# Designing a minibinder against a bacterial DUF1330 protein

An arginine, with a glutamate beside it and lysines nearby, marks a highly charged helix of a bacterial DUF1330 domain-containing protein. This helix and the neighboring strands formed the target site for an 89-residue minibinder.

Target sequence: MAFEMLIGIEVSDEQGYRQYREAMMPILKSYGGKFGYDFVVSEVLKSQTPEAINRVFTLIFPDEKTKEAFFTDAEYAKVKERHFKPSVSSVTRISEFTS

Starting binder: NEEEEGGEGGEEGRKYKKRMEKKLRKMLKPVVKLAEMVSMIKDEKKRKEEMKKVHEMFMRLLDAADAIGSHKVSMEIVALMDKFMPISV

All structures were modeled and all effects on binding computed, with no experimental test. Each mutant was built from, and compared with, the best design so far, called the parent. Every edit refers to the binder.

## The helical face and the terminal loop

The edit p.Asp66Glu, in helix 2, left predicted affinity about the same, and the parent was kept. Aspartate had formed a salt bridge with target Arg82, whereas the longer glutamate lay against target Lys78 and paired with it instead. One ion pair apparently substituted for the other.

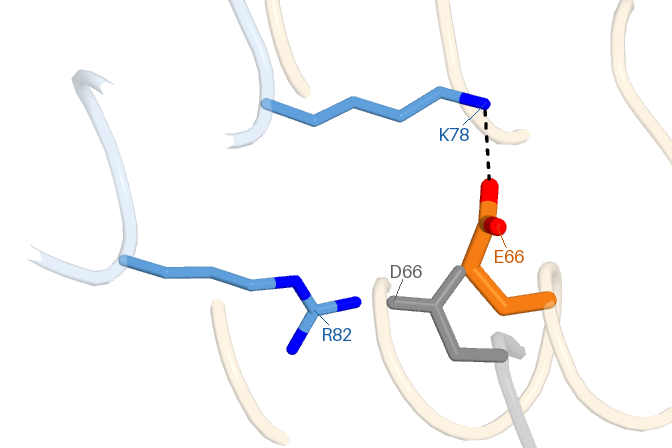
The edit p.Asp66Glu with target Lys78 and Arg82, showing the old side chain in gray, the new one in orange and target residues in blue. Dashes in these pictures mark polar contacts in a single prediction; the text follows the consensus of the predictions, so the two can differ.

A mutant combining p.Val78Ala in helix 3 with p.Val89Leu at the C terminus ranked worse and was dropped. Binder Val78 had rested on target Ala77 and Glu81, and binder Val89 on target Ile7, Phe71 and Phe84. The mutant could not be placed reliably on the target, so neither edit could be assessed separately.

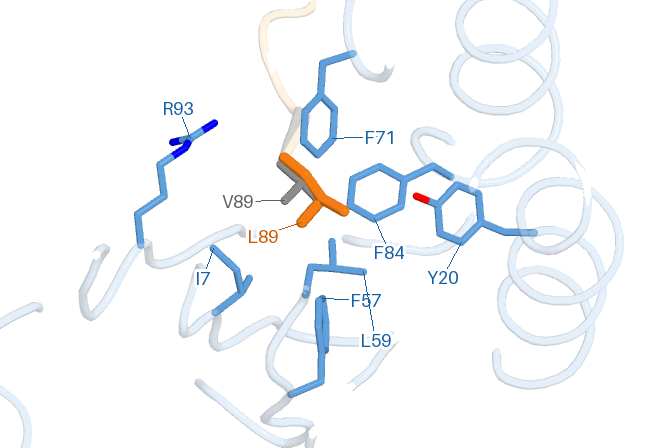
The edit p.Val89Leu with target residues including Ile7, Phe71 and Phe84.

With p.Met81Thr, in helix 3, predicted affinity rose, and this mutant became the parent. Methionine had simply leaned on target Glu81. Threonine kept that contact, hydrogen-bonded to the glutamate and added a backbone hydrogen bond with target Lys85. Nearby, binder Leu62 met target Arg82, and binder Ile87 moved from target Lys85 to Phe84. A small hydroxyl-bearing side chain probably suited this charged surface better than a long nonpolar one.

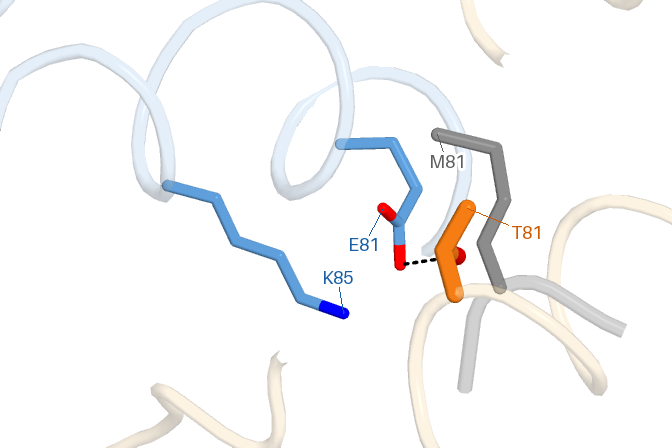
The edit p.Met81Thr with target Glu81 and Lys85.

Together, p.His71Ala in helix 3 and p.Ile87Thr in the terminal loop were predicted to destabilize the complex greatly, and were discarded. Histidine had only grazed target Ala74 and Lys78, and alanine made no lasting contact. Isoleucine had covered target Phe84, but threonine merely brushed target Lys85. The salt bridge from binder Asp82 to target Lys80 also disappeared. Lost nonpolar packing was a plausible cause, although the two edits were not separated.

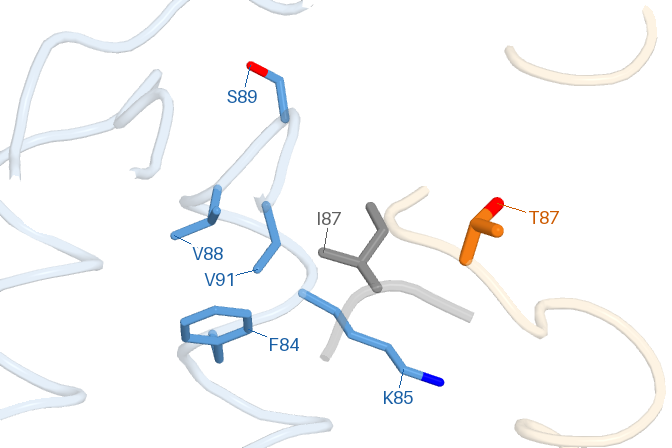
The edit p.Ile87Thr with target residues including Phe84, Lys85 and Val88.

## Helix 2 opposite target Glu81 and Arg82

The calculation strongly disfavored p.Met59Trp, so the parent stood. Methionine had spanned target Glu81 and Arg82, while tryptophan touched only the arginine and binder Leu62 shifted from the arginine to the glutamate. A flexible chain can fit along the aliphatic stems of charged residues, which the rigid indole perhaps could not do without disturbing its neighbors.

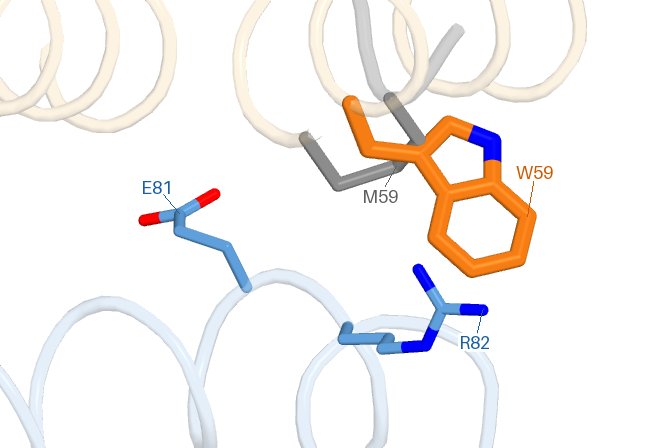
The edit p.Met59Trp with target Glu81 and Arg82.

Predicted affinity fell with p.Leu62Ser, a turn farther along the helix, and the edit was not kept. Leucine had lain against target Arg82; serine hydrogen-bonded to target Lys78 instead. Other polar contacts appeared, but binder Asp66 lost its salt bridge to target Arg82 and binder Thr81 its backbone bond to target Lys85. The new bonds seemingly did not repay these losses.

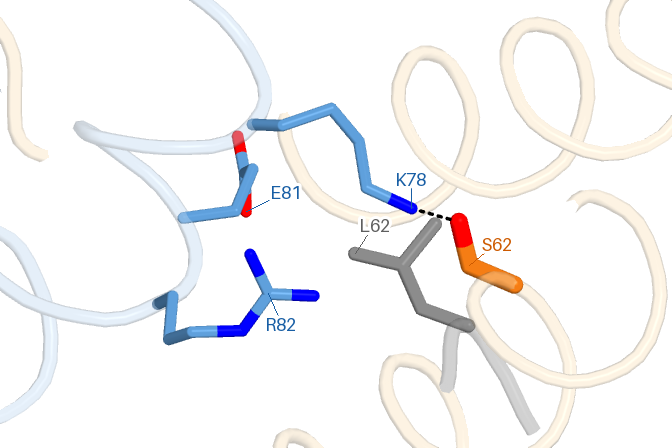
The edit p.Leu62Ser with target Lys78, Glu81 and Arg82.

## The C-terminal residue

The mutant carrying p.Met59Ile and p.Val89Thr ranked far worse and was set aside. In helix 2, isoleucine retained methionine's contact with target Glu81 but not with Arg82. At the terminus, threonine gave up valine's packing against target Ile7, Phe71 and Phe84 and its backbone bond to target Arg93, and only skimmed target Val91. A hydroxyl is costly to bury among nonpolar groups, but either edit could have contributed.

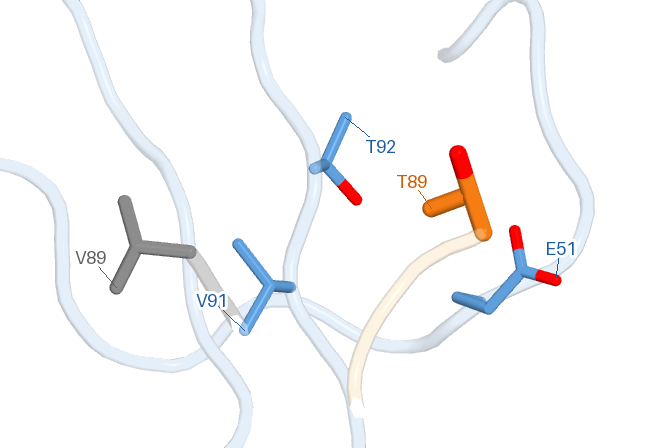
The edit p.Val89Thr with target Glu51, Val91 and Thr92, the old binder laid onto the new pose.

The pair p.Met27Glu and p.Val89Ile was predicted to stabilize the complex, and both edits entered the parent. Binder position 27, in helix 1, had no persistent target contact before or after. Isoleucine kept valine's nonpolar partners and also reached target Phe57, although the backbone bond to target Arg93 was absent in this model. Fuller occupation of the hydrophobic pocket was a reasonable explanation, but an indirect effect of binder Glu27 could not be excluded.

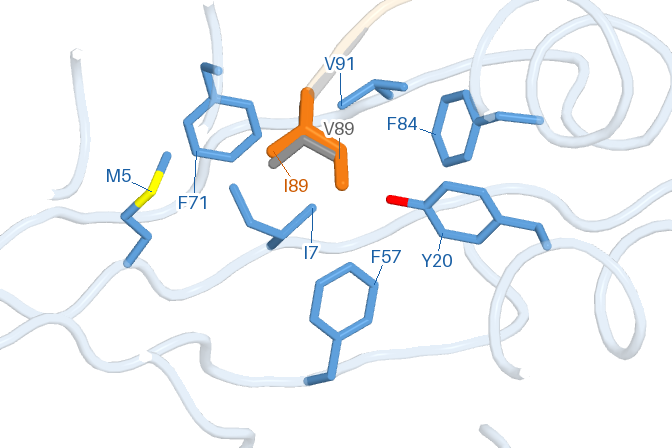
The edit p.Val89Ile with target residues including Ile7, Phe57, Phe71 and Phe84.

## Helix 3 and the adjoining loop

On its own, p.Met75Leu decreased predicted affinity and was not carried forward. Methionine had touched target Ala74 and Lys78, but the shorter leucine reached only the alanine. Binder Ile89 gained a contact with target Leu59, which apparently did not offset the reduced packing on the lysine in this parent.

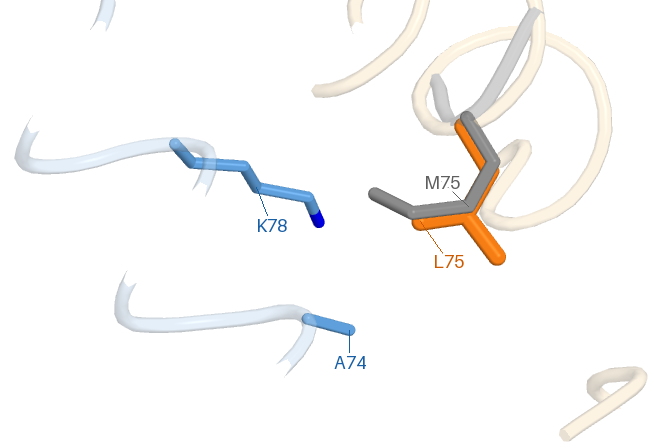
The edit p.Met75Leu with target Ala74 and Lys78.

The neighboring edit p.Ser74Ile was favored by the calculation and gave the next parent. Serine had scarcely reached target Lys78, whereas isoleucine packed against it, presumably along the lysine's methylene groups. Binder Met75 moved from that lysine to target Ala77, and binder Leu62 from target Arg82 to Glu81.

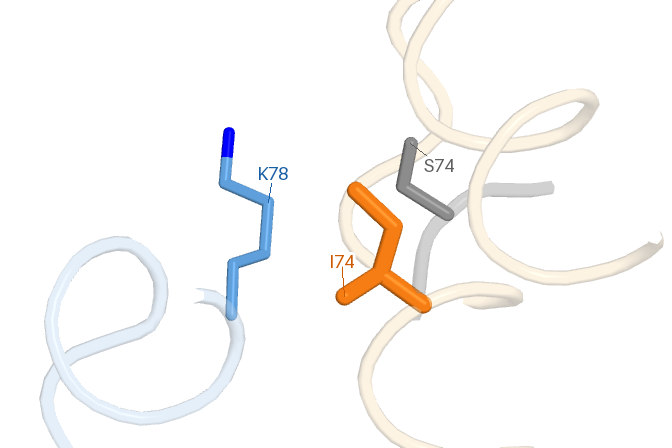
The edit p.Ser74Ile with target Lys78.

Predicted affinity fell sharply when p.His55Gln in helix 2 was combined with p.Asp82Pro in helix 3, and both were rejected. Histidine had hydrogen-bonded to target Glu81 and rested on Lys85. Aspartate had bridged target Lys80 and Lys85, despite the like charge of target Glu81 nearby. No dependable binding arrangement emerged for the mutant. Proline removes the charge and tends to disrupt helices, but its share of the effect was unknown.

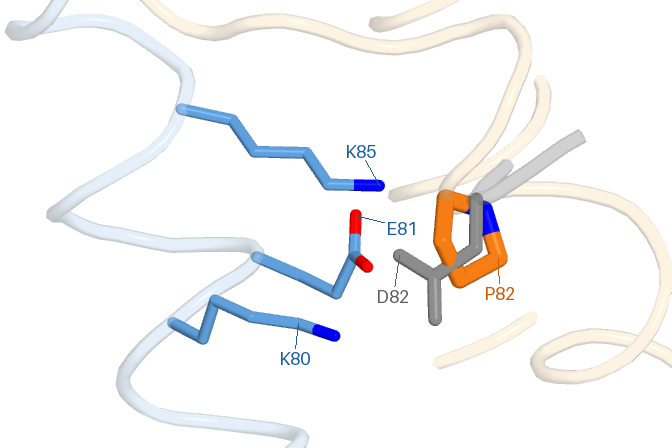
The edit p.Asp82Pro with target Lys80, Glu81 and Lys85, the mutant laid onto the parent's pose.

The loop edit p.Ser88Gly also ranked far worse, leaving the parent unchanged. Serine had made a hydrogen bond to target Lys80 and a backbone bond to target Arg93. Glycine made neither and only lightly touched the surface, while binder His55, Leu62 and Met75 lost packing contacts. Beyond removing a hydroxyl, glycine may have loosened the loop that positioned the terminal residue.

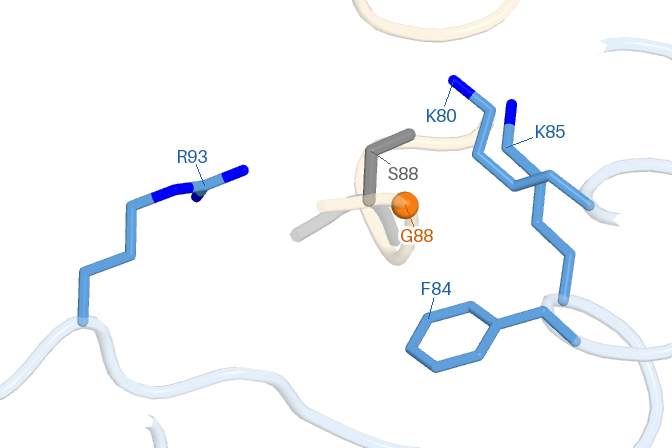
The edit p.Ser88Gly with target Lys80, Phe84, Lys85 and Arg93.

Combining p.Met75Leu with p.Val78Ala increased predicted affinity, and the parent took on both edits. Leucine kept methionine's contact with target Ala74 but lost Ala77, and alanine only grazed the surface where valine had rested on target Ala77. Binder Thr81 gained packing against target Glu81. These contacts did not readily explain the gain, though smaller side chains may have let helix 3 settle better. Each edit had appeared earlier in a disfavored mutant, so context mattered: here they came together, and binder Ile74 already covered target Lys78.

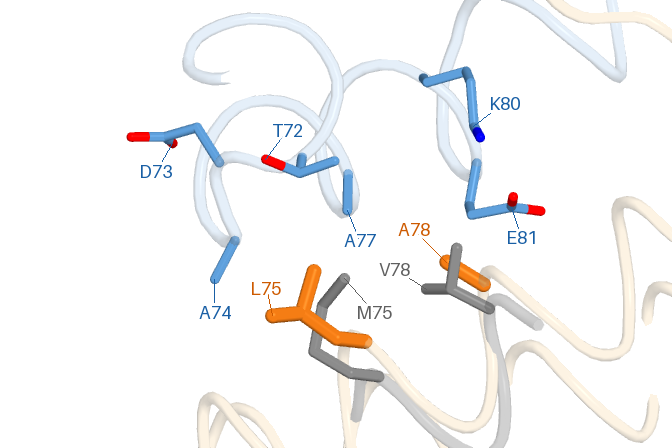
The edits p.Met75Leu and p.Val78Ala with target residues including Ala74, Ala77 and Glu81.

At the loop's tip, p.Ile89Met made no appreciable difference to predicted affinity, and isoleucine was retained. Both residues contacted target Ile7, Phe57, Leu59, Phe71 and Phe84 and made a backbone bond to target Arg93. Binder Ile87 lost its contact with target Lys85, and binder Ser88 its bond to target Lys80. The pocket appeared to accept either nonpolar shape.

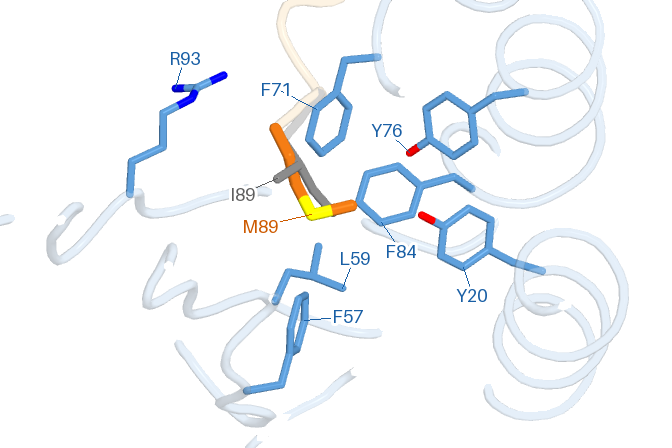
The edit p.Ile89Met with target residues including Phe57, Leu59, Phe71 and Phe84.

## The polar residues of helix 2

The edit p.Asp63Ser was predicted to destabilize the complex severely and was discarded. Aspartate had formed a salt bridge with target Arg82, and with serine the model found no reliable placement for the binder. Because this edit stood alone, it suggested that the ion pair was a major anchor.

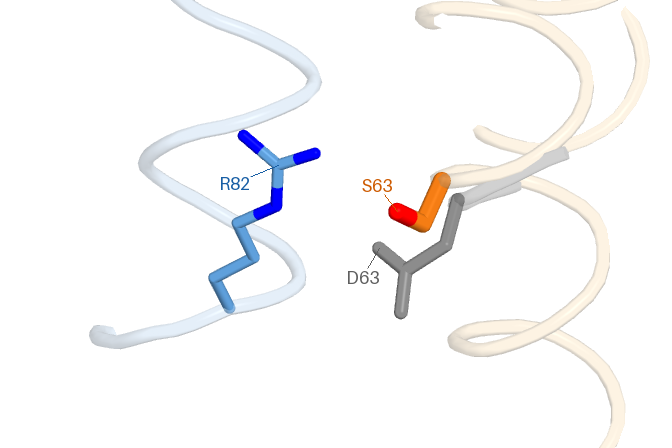
The edit p.Asp63Ser with target Arg82, the mutant laid onto the parent's pose.

The calculation disfavored p.Asp66Trp, and aspartate stayed. In this parent it had formed salt bridges with both target Lys78 and Arg82. Tryptophan lay against target Glu75 and Lys78 but could form no ion pair, and binder Ile74 slipped from target Lys78 to Ala74. Since glutamate had been tolerated here, negative charge probably mattered more than contact area.

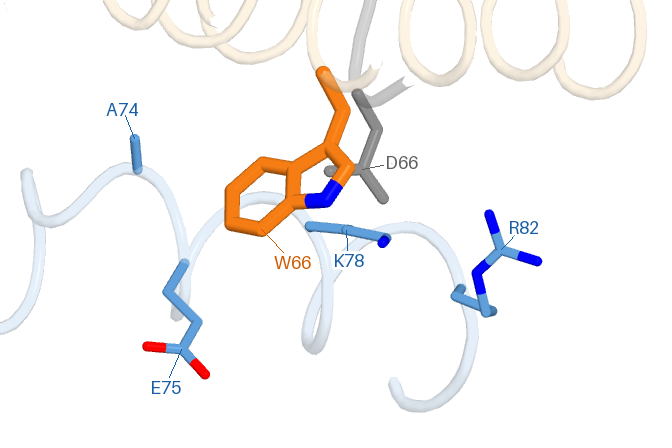
The edit p.Asp66Trp with target Ala74, Glu75, Lys78 and Arg82.

A mutant with p.Asp66Gln and p.Ile89Asn showed a large decrease in predicted affinity and was not kept. Its position on the target was uncertain. Glutamine removed the charge that had engaged target Lys78 and Arg82, while asparagine replaced the pocket-filling isoleucine with a polar amide. Either change, or both, could have been responsible.

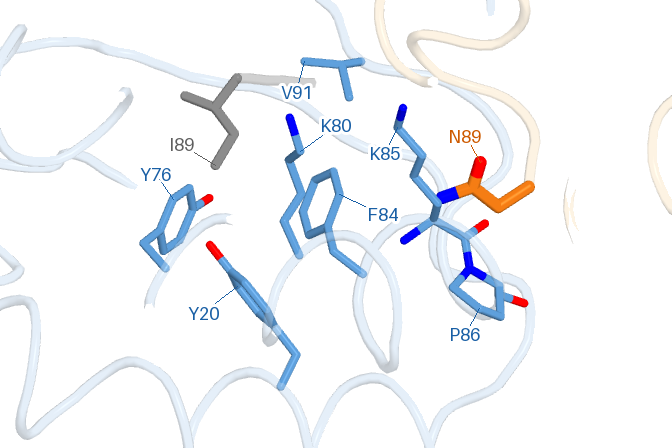
The edit p.Ile89Asn with target residues including Tyr20, Tyr76 and Phe84, the mutant laid onto the parent's pose.

With p.His55Glu, the mutant ranked worse, so histidine remained. The hydrogen bond to target Glu81 was lost, and packing on target Lys85 dwindled to a light touch. A carboxylate cannot normally donate a hydrogen bond and would probably be repelled by the target's glutamate.

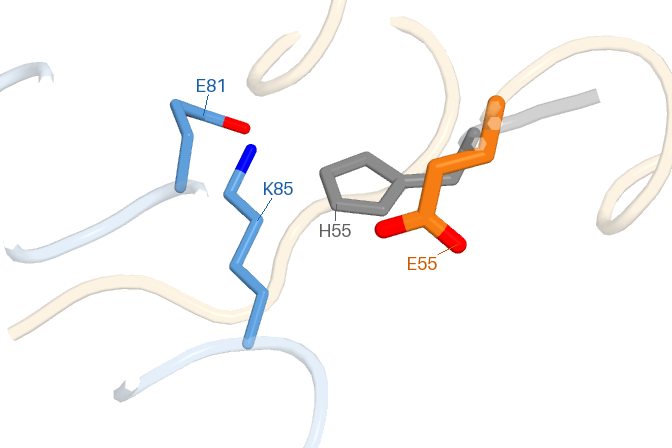
The edit p.His55Glu with target Glu81 and Lys85.

## The assembled interface

The best design carried p.Met27Glu, p.Ser74Ile, p.Met75Leu, p.Val78Ala, p.Met81Thr and p.Val89Ile. It ranked far better than the starting binder, and its interface was predicted with confidence.

Final binder: NEEEEGGEGGEEGRKYKKRMEKKLRKELKPVVKLAEMVSMIKDEKKRKEEMKKVHEMFMRLLDAADAIGSHKVILEIAALTDKFMPISI

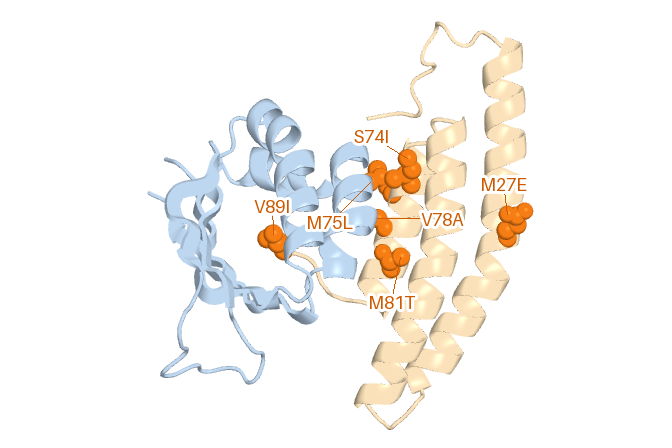
The whole final complex, with the target in pale blue, the binder in pale orange and the side chains that differ from the start as orange spheres.

## What the target wants from a binder

Along the charged target helix, the predictions favored acidic side chains opposite the basic ones: binder Asp63 at target Arg82, and aspartate or glutamate at binder position 66 near target Lys78 and Arg82. Binder Asp82 paired with target Lys80 and Lys85, although it was never changed alone. Target Glu81 was best served by hydrogen-bond donors, binder His55 and Thr81.

The stems of these charged residues also offered nonpolar surface, which suited binder Met59, Leu62 and Ile74. Binder Leu75 and Ala78 were favored as a pair in the presence of Ile74. In the loop, the favored arrangement placed binder Ile87 on target Phe84, kept serine at binder position 88, and put isoleucine or methionine at position 89 into the pocket lined by target Ile7, Phe57, Leu59, Phe71 and Phe84.

The predictions argued against removing the binder's charge at position 63 or 66, and against glutamate at 55, tryptophan at 59, serine at 62 or glycine at 88. Proline at binder position 82 and polar residues at 87 or 89 also looked best avoided, although that evidence came only from mutants with paired edits.